# Reading mutations in a minibinder against a phospholipase D-like protein

The target, a phospholipase D-like domain-containing protein from Butyrivibrio: MLTKLKKHVDVLREKLQNKADHVFVIYGDKPRQESSVNIVVITMNPETVGYEDTIELELLIDELQKVGILVRTTDDYSECYAVIDKTIVWHGGMNLLGKTDAWYNLIRIEDIHAAEELLEITEQMLK

The starting minibinder, 63 residues long: SRYTKYDMARFLTDALVRRNPPGSEAARLARRLYEEFRKETPDGQIFLDILFAIALLIAEQNQ

The two are predicted to dock like this:
């Protein structure tokens, strides 16, 4: 099971590296006490990027959706961040899905108010 | 207060473990996933690998 999973993950990683300019991840966008989890990726609208980038970004979106990740798009420029369980914010100003380099300095903030504000800004960005 | 993608991946797998009953198969698999991927991801791509692995496991469970 883990070997098969690893091979599938390797394929996805290689297809998706360095393809999204502005991506952030919401993992577990439901309260912690629930057993279900949603993974939401937010990225640029393919229609707003250059022609060659449009095709690559559309392929990225397709591959994410195939594995059950909800993908939403935005026209707005944004910084890369992740919000976990509506309480934890990860921020570092880097593309979490696209970089091959190992060692970036990430900042973790556990603050329900900061997470809620960021989610509200995120929802406004998606209109 | 400075973390790597390795640390973030660790926190993600811990969050998955906490969402499941102690000793459940889901919690055990999440811990094994982290341990196996940590050994085999030398260039710092462990966060991406863990994220995809979690997504694939959720998809399989929802069949």
């Amino acid at each position: 099971m883990l070997t098969k999973l690893k091979k599938h993950v390797d394929v996805l990683r290689e297809k998706l590296q360095n393809k999204a300019d502005h991506v952030f991840v919401i993992y577990g966008d439901k309260p912690r006490q629930e057993s279900s989890v949603n993974i939401v990726v937010i990225t640029m609208n393919p229609e707003t990027v250059g022609y060659e980038d449009t095709i690559e970004l559309e392929l990225l979106i397709d591959e994410l959706q195939k594995v059950g990740i909800l993908v939403r798009t935005t026209d707005d420029y944004s910084e890369c961040y992740a919000v976990i369980d509506k309480t934890i914010v990860w921020h570092g100003g880097m593309n979490l899905l696209g970089k091959t380099d190992a060692w970036y300095n990430l900042i973790r903030i556990e603050d329900i108010h900061a997470a809620e504000e960021l989610l509200e800004i995120t929802e406004q960005m998606l209109k | 207060s400075r973390y790597t993608k390795y640390d973030m991946a660790r926190f993600l797998t811990d969050a998955l473990v906490r969402r499941n009953p102690p000793g459940s198969e889901a919690a055990r698999l999440a811990r094994r996933l982290y341990e196996e991927f940590r050994k085999e991801t030398p260039d710092g791509q462990i966060f991406l690998d863990i994220l995809f692995a979690i997504a694939l496991l959720i998809a399989e469970q929802n069949q």

The site on the target includes a helix bearing Leu5, Lys6, Val9, Leu12 and Arg13, strands carrying Val25, Tyr27, Trp90 and Arg108, and several loops. Nothing here is measured in the laboratory: structures and outcomes alike are computed.

Each variant makes one or two mutations in the current lead, the best binder so far, and is compared with it. We begin with the starting design, which has no reliably modelled position on the target.

## Leucine 12 to lysine and glutamine 45 to arginine

Is the Lys12/Arg45 variant worth synthesizing if your goal is tighter binding?

Prediction: No, it probably binds worse. The binder gains positive charges in its first helix and in a loop. Neither design settles into a dependable pose, so contacts cannot tell us why.

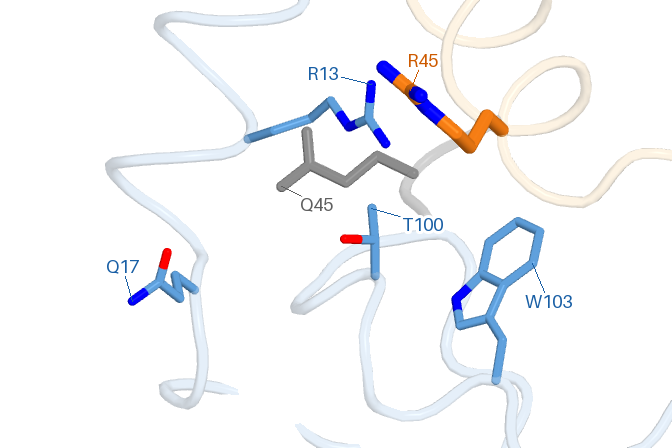
Glutamine 45 to arginine, with the old side chain gray, the new one orange, and target Arg13, Gln17, Thr100 and Trp103 blue. Each close-up shows one of several predicted models, with close polar atoms joined by dashes; the text follows the consensus of the predictions, so the two can differ.

## Aspartate 7 to isoleucine

If Ile7 were adopted, would it be worth keeping?

Prediction: No, binding declines with it. A branched hydrocarbon replaces an acid on the binder's first helix. Placement on the target remains uncertain, leaving the cause open.

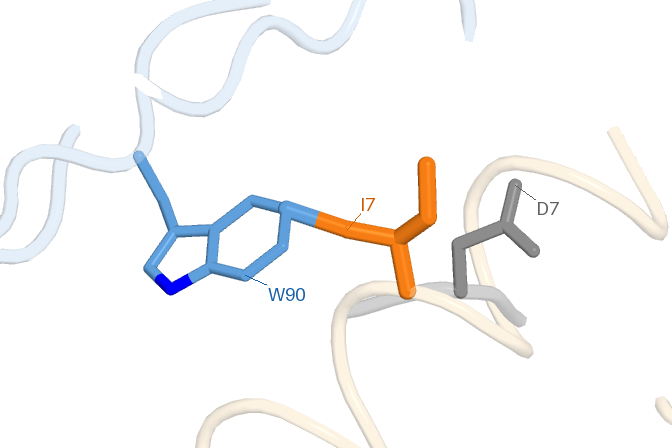
Aspartate 7 to isoleucine, shown with target Trp90.

## Leucine 33 to glutamate and glutamate 40 to alanine

Does the Glu33/Ala40 variant lose affinity for the target?

Prediction: Yes, affinity is lost. The pair removes a leucine and shifts a negative charge along the binder's second helix. There are no trustworthy contacts to interpret, and neither mutation is tested alone.

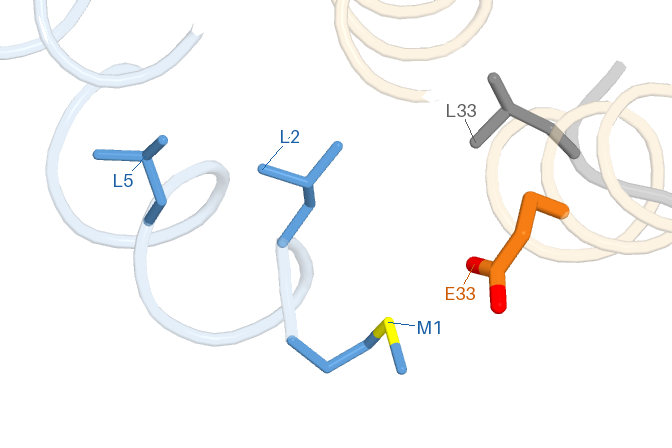
Leucine 33 to glutamate, shown with target Met1, Leu2 and Leu5.

## Threonine 4 to leucine and isoleucine 58 to phenylalanine

Do Leu4 and Phe58 together hurt or help binding?

Prediction: They hurt. Extra hydrophobic bulk in a loop and in the third helix still leaves the binder without a well-defined pose.

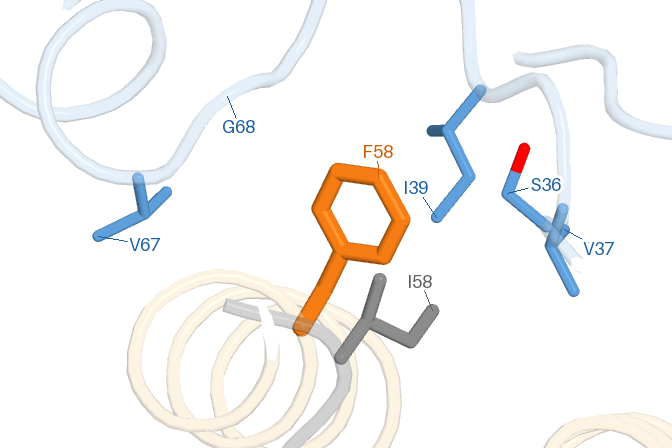
Isoleucine 58 to phenylalanine, shown with target Val37, Ile39 and Val67.

## Leucine 57 to tyrosine

Is the Tyr57 variant going to bind the target worse?

Prediction: No, about equally. An aromatic ring with a hydroxyl enters the binder's third helix, but the docking stays unresolved. The starting design remains the current lead.

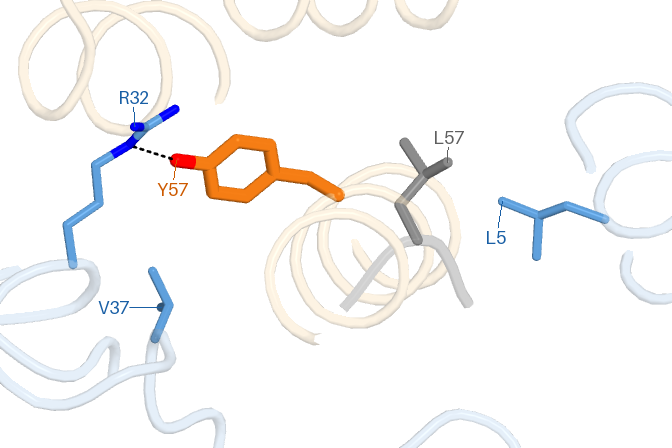
Leucine 57 to tyrosine, shown with target Leu5, Arg32 and Val37.

## Tyrosine 3 to phenylalanine and leucine 16 to phenylalanine

Would dropping the Phe3/Phe16 variant mean missing a better binder?

Prediction: Yes, keep it; it binds far better. The previously uncertain binder now has a well-defined pose. Its loop residue Phe3 lies against target Trp90, Leu106 and Arg108. Its Phe16, in the first helix, touches target Val37 and makes a backbone hydrogen bond to target Tyr27.

Shedding the tyrosine hydroxyl may suit the largely nonpolar surface around target Trp90, though either mutation could be responsible. Both pass into the current lead.

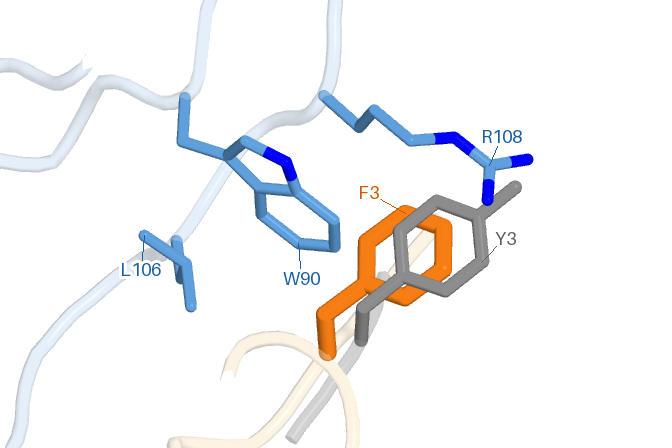
Tyrosine 3 to phenylalanine, shown with target Trp90, Leu106 and Arg108.

## Phenylalanine 37 to arginine

Is the Arg37 variant worth making for tighter binding?

Prediction: No, it probably binds far worse. Phe37, in the binder's second helix, rests on target Lys6 and Val9; with arginine, the binder can no longer be placed reliably. A positive side chain is plausibly a poor cover for valine and an unwelcome neighbor for lysine.

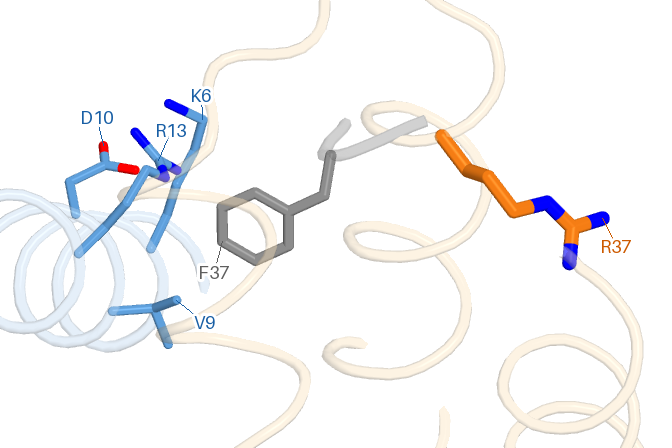
Phenylalanine 37 to arginine, laid onto the earlier design's pose, with target Lys6, Val9, Asp10 and Arg13.

## Leucine 12 to glutamine and phenylalanine 47 to histidine

If Gln12 and His47 were adopted, would they be worth keeping?

Prediction: No, binding declines sharply. In the current lead, Leu12 of the first helix meets target Tyr27, and Phe47 of the third meets target Val25 and Leu96. Making both more polar leaves no dependable pose. Lost hydrophobic packing is a likely reason, but we cannot divide the blame.

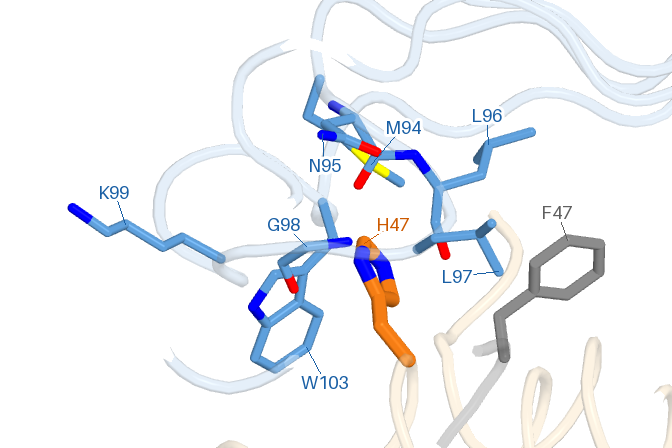
Phenylalanine 47 to histidine, shown with target Met94, Leu96 and Trp103.

## Phenylalanine 37 to tryptophan and phenylalanine 52 to leucine

Does the Trp37/Leu52 variant lose affinity?

Prediction: No, it gains affinity. Binder Trp37 keeps the contacts with target Lys6 and Val9, using a larger ring system. In the third helix, binder Leu52 retains target Leu12 and Leu16 but trades target Glu63, Leu64 and Val67 for Val9 and Arg13.

Binder Leu48 and Asp49 now reach target Arg13, and Asp49 forms a salt bridge with target Lys6, while binder Phe11 and Leu33 lose some packing. The pair may seat the binder more snugly against the target helix. Both mutations are carried forward.

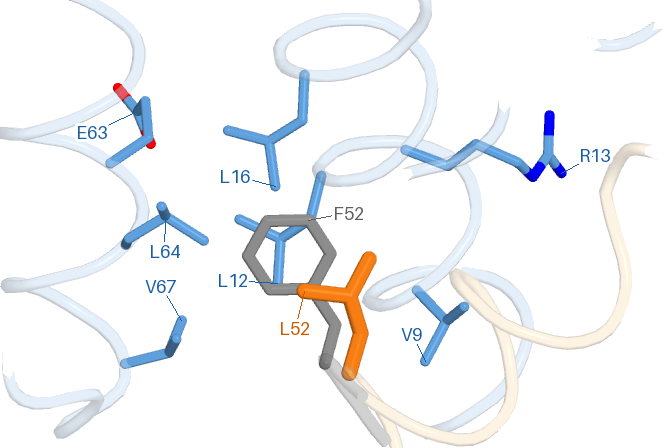
Phenylalanine 52 to leucine, shown with target Val9, Leu12, Arg13, Leu16 and Leu64.

## Serine 1 to methionine

Does Met1 hurt or help binding?

Prediction: It hurts. Ser1, at the binder's tip, only grazes target Leu106, and methionine finds no lasting partner. So small a change in contacts does not explain the result.

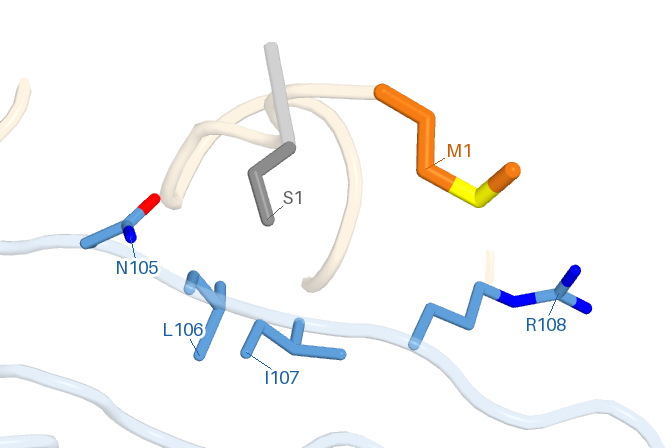
Serine 1 to methionine, shown with target Asn105, Leu106, Ile107 and Arg108.

## Methionine 8 to phenylalanine and aspartate 43 to valine

Is the Phe8/Val43 variant going to bind worse?

Prediction: Yes, far worse. Met8, in the binder's first helix, nestles among target Trp90, Leu96 and Leu106, while the binder's loop residue Asp43 hydrogen-bonds to target Tyr104. The variant has no reliable pose. Valine's side chain cannot make that bond, and a rigid ring may fit less well than flexible methionine; either could matter.

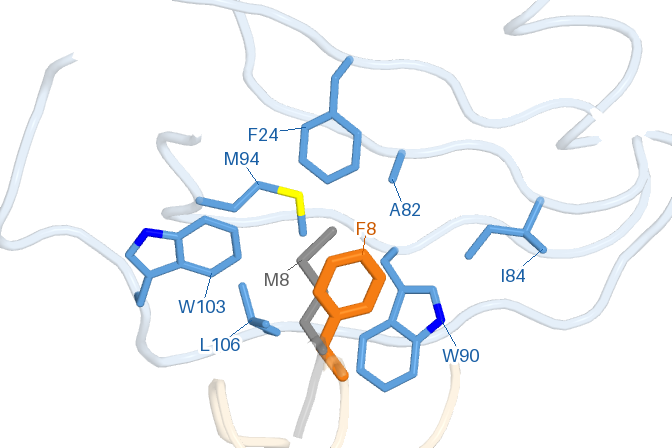
Methionine 8 to phenylalanine, shown with target Phe24, Trp90, Trp103 and Leu106.

## Methionine 8 to phenylalanine and alanine 59 to tryptophan

Would leaving out the Phe8/Trp59 variant cost you a better binder?

Prediction: No, drop it; binding declines steeply. Binder Phe8 keeps target Trp90 and Leu106, loses Leu96, and adds Ala82, Ile84 and Met94. In the binder's third helix, Trp59 leans on target Val67, which alanine hardly reaches.

Despite the added packing, salt bridges vanish between binder Arg18 and target Asp85, and between binder Asp49 and target Lys6. Perhaps the bulk shifts the binder. Both variants containing Phe8 fare badly, which casts suspicion on it without isolating it.

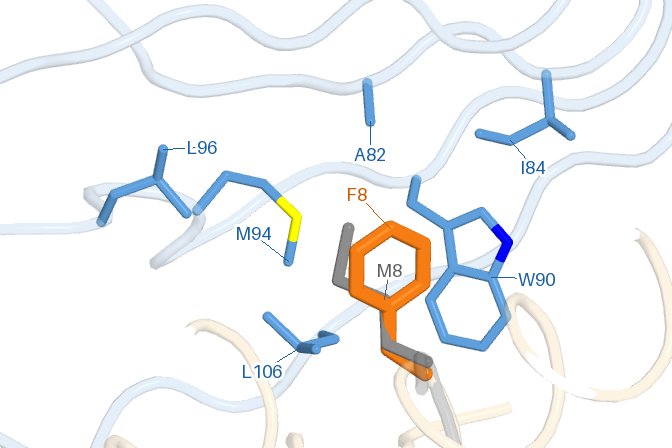
Methionine 8 to phenylalanine, shown with target Ala82, Ile84, Trp90 and Met94.

## Leucine 56 to methionine

Is the Met56 variant worth synthesizing for a tighter hold?

Prediction: No, it probably binds worse. Leu56, in the binder's third helix, sits among target Leu5, His8, Leu12 and Val67. Methionine keeps these and adds target Val9, so contacts alone offer no explanation. Leucine's branched, less flexible shape may simply fit better.

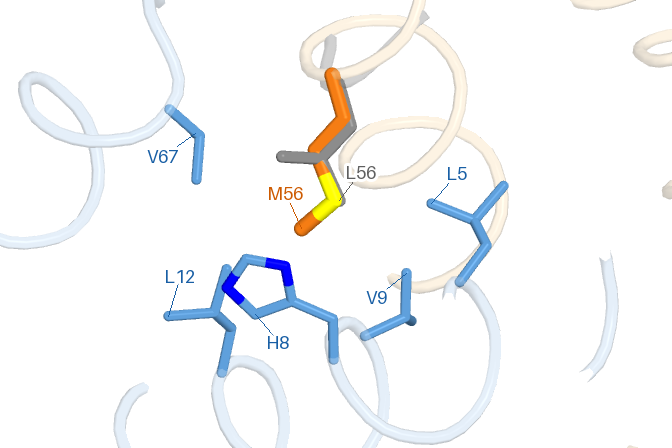
Leucine 56 to methionine, shown with target Leu5, His8, Val9, Leu12 and Val67.

## Serine 1 to glutamine and leucine 56 to valine

If Gln1 and Val56 were adopted, would they earn their place?

Prediction: No, binding declines greatly. Binder Gln1 gives up serine's faint touch on target Leu106. Binder Val56 still meets target Leu5 and His8 but loses Leu12 and Val67, and the salt bridge from binder Asp49 to target Lys6 disappears. Valine seems too short, although the mutation at position 1 may also contribute.

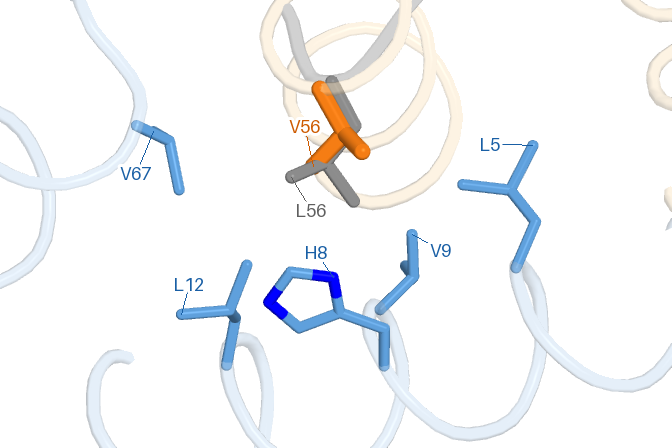
Leucine 56 to valine, shown with target Leu5, His8, Val9, Leu12 and Val67.

## Phenylalanine 11 to aspartate

Does the Asp11 variant lose affinity for the target?

Prediction: No, it gains affinity. Phe11, in the binder's first helix, lies against target Trp90 and Arg108. Aspartate touches target Ile88 and Trp90, accepts a hydrogen bond from that tryptophan, and forms a salt bridge with target Arg108. Binder Asp7 also comes to rest on target Trp90, and binder Arg19 pairs with target Asp29.

The acid probably succeeds by satisfying the indole NH and the arginine's charge together. Asp11 joins the current lead.

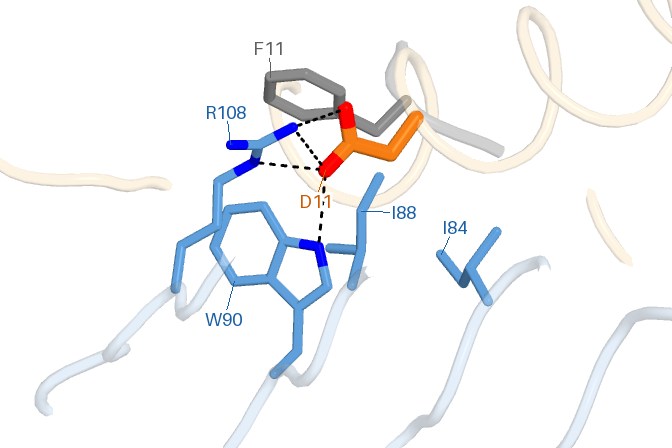
Phenylalanine 11 to aspartate, shown with target Ile84, Ile88, Trp90 and Arg108.

## Glutamate 36 to tyrosine

Does Tyr36 hurt or help binding?

Prediction: Neither. Glu36, in the binder's second helix, just brushes target Leu2, whereas tyrosine lies against target Lys6. Binder Phe16 makes a backbone hydrogen bond to target Tyr27, but binder Arg19 loses its salt bridge to target Asp29. These changes may cancel, and the current lead stands.

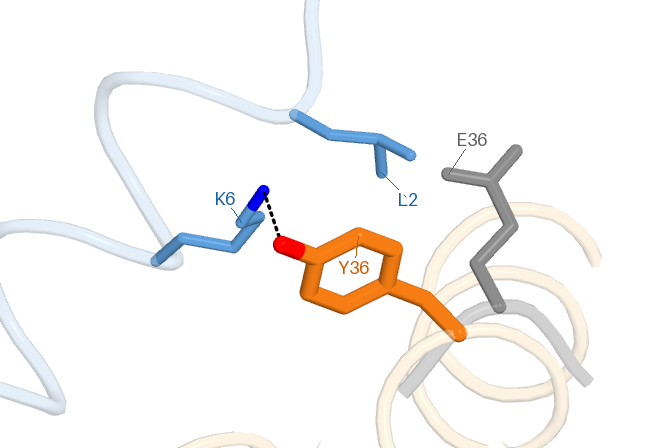
Glutamate 36 to tyrosine, shown with target Leu2 and Lys6.

## Aspartate 49 to serine and alanine 55 to histidine

Is the Ser49/His55 variant going to bind worse?

Prediction: No, about equally. Both positions lie in the binder's third helix. Asp49 forms a salt bridge with target Arg13 but sits near the like charge of target Asp10; serine avoids that repulsion and hydrogen-bonds to Arg13 instead.

His55 keeps alanine's contact with target Ile69, adds target Val67 and Gly68, and hydrogen-bonds to the Val67 backbone. Among other shifts, binder Leu56 loses target Val67. Gains and losses seem to balance, and neither mutation is kept.

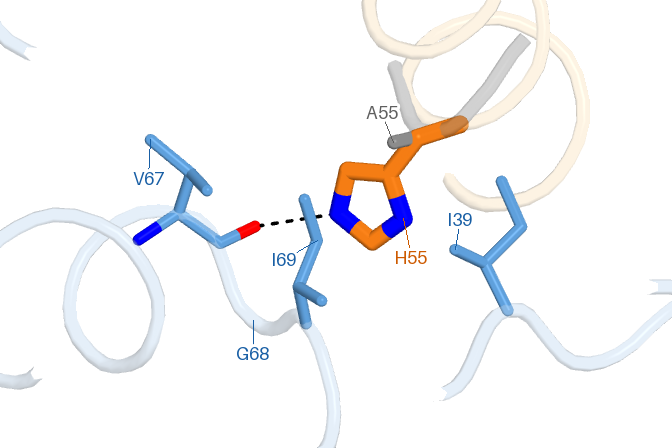
Alanine 55 to histidine, shown with target Ile39, Val67, Gly68 and Ile69.

## Alanine 59 to lysine

Would dropping the Lys59 variant mean missing a better binder?

Prediction: No, it binds about the same. Binder Ala59 scarcely meets target Val67; lysine rests on it and hydrogen-bonds to the backbone of target Lys66. Binder Trp37 gains target Leu5, while binder Arg19 loses its salt bridge to target Asp29. A bond from a flexible side chain at the rim may be worth little, and the current lead is unchanged.

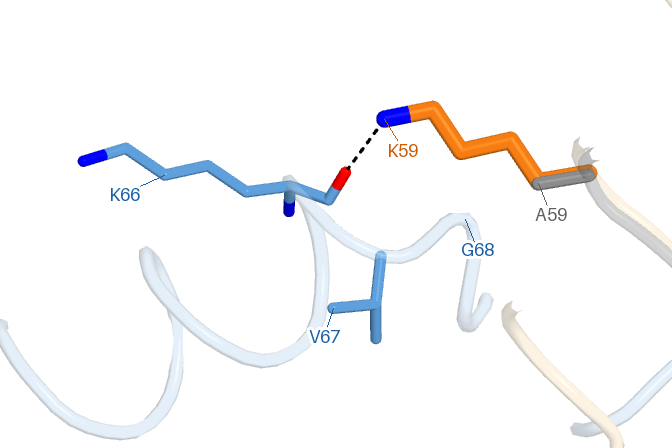
Alanine 59 to lysine, shown with target Lys66, Val67 and Gly68.

## The overall best design

The top-ranked sequence: SRFTKYDMARDLTDAFVRRNPPGSEAARLARRLYEEWRKETPDGQIFLDILLAIALLIAEQNQ

It differs from the start by Phe3, Asp11, Phe16, Trp37 and Leu52. It is predicted to bind far better, with a confidently modelled interface.

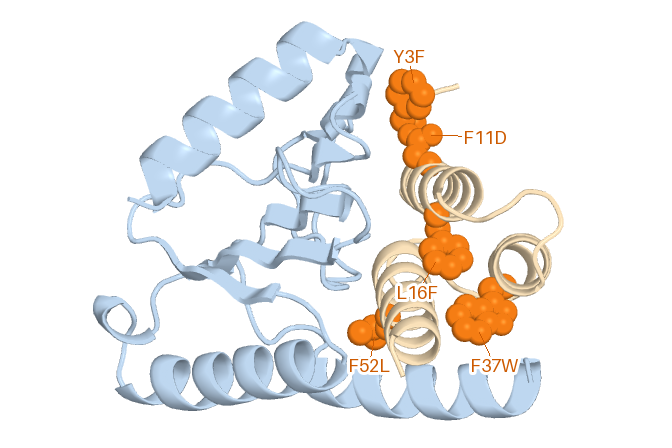
The whole final complex, with the target pale blue, the binder pale orange, and side chains that differ from the start as orange spheres.

## What this target wants from a binder

Around target Trp90 and Arg108, the predictions favor nonpolar packing from binder Phe3 and Met8, together with an acid at binder position 11. Asp11 is the only retained mutation tested alone; Phe3 shares its credit with Phe16, and Trp37 with Leu52.

Along the target helix, they favor an aromatic ring at binder position 37 and leucines at 52 and 56. Elsewhere, hydrophobic binder Leu12 covers target Tyr27, and binder Phe47 covers target Val25 and Leu96. Polar links complete the modelled interface: binder Arg18 and Arg19 with target Asp85, binder Arg19 with target Asp29, binder Asp43 with target Tyr104, and binder Asp49 with target Arg13.

In the binder, the predictions argue against arginine at 37 and methionine at 1 or 56. Paired mutations also warn, less specifically, against polar residues at 12 and 47, phenylalanine at 8 and valine at 56. Variants adding contacts at 36, 55 or 59 bring no predicted gain, so matching shape and charge appears to matter more than touching more of the target.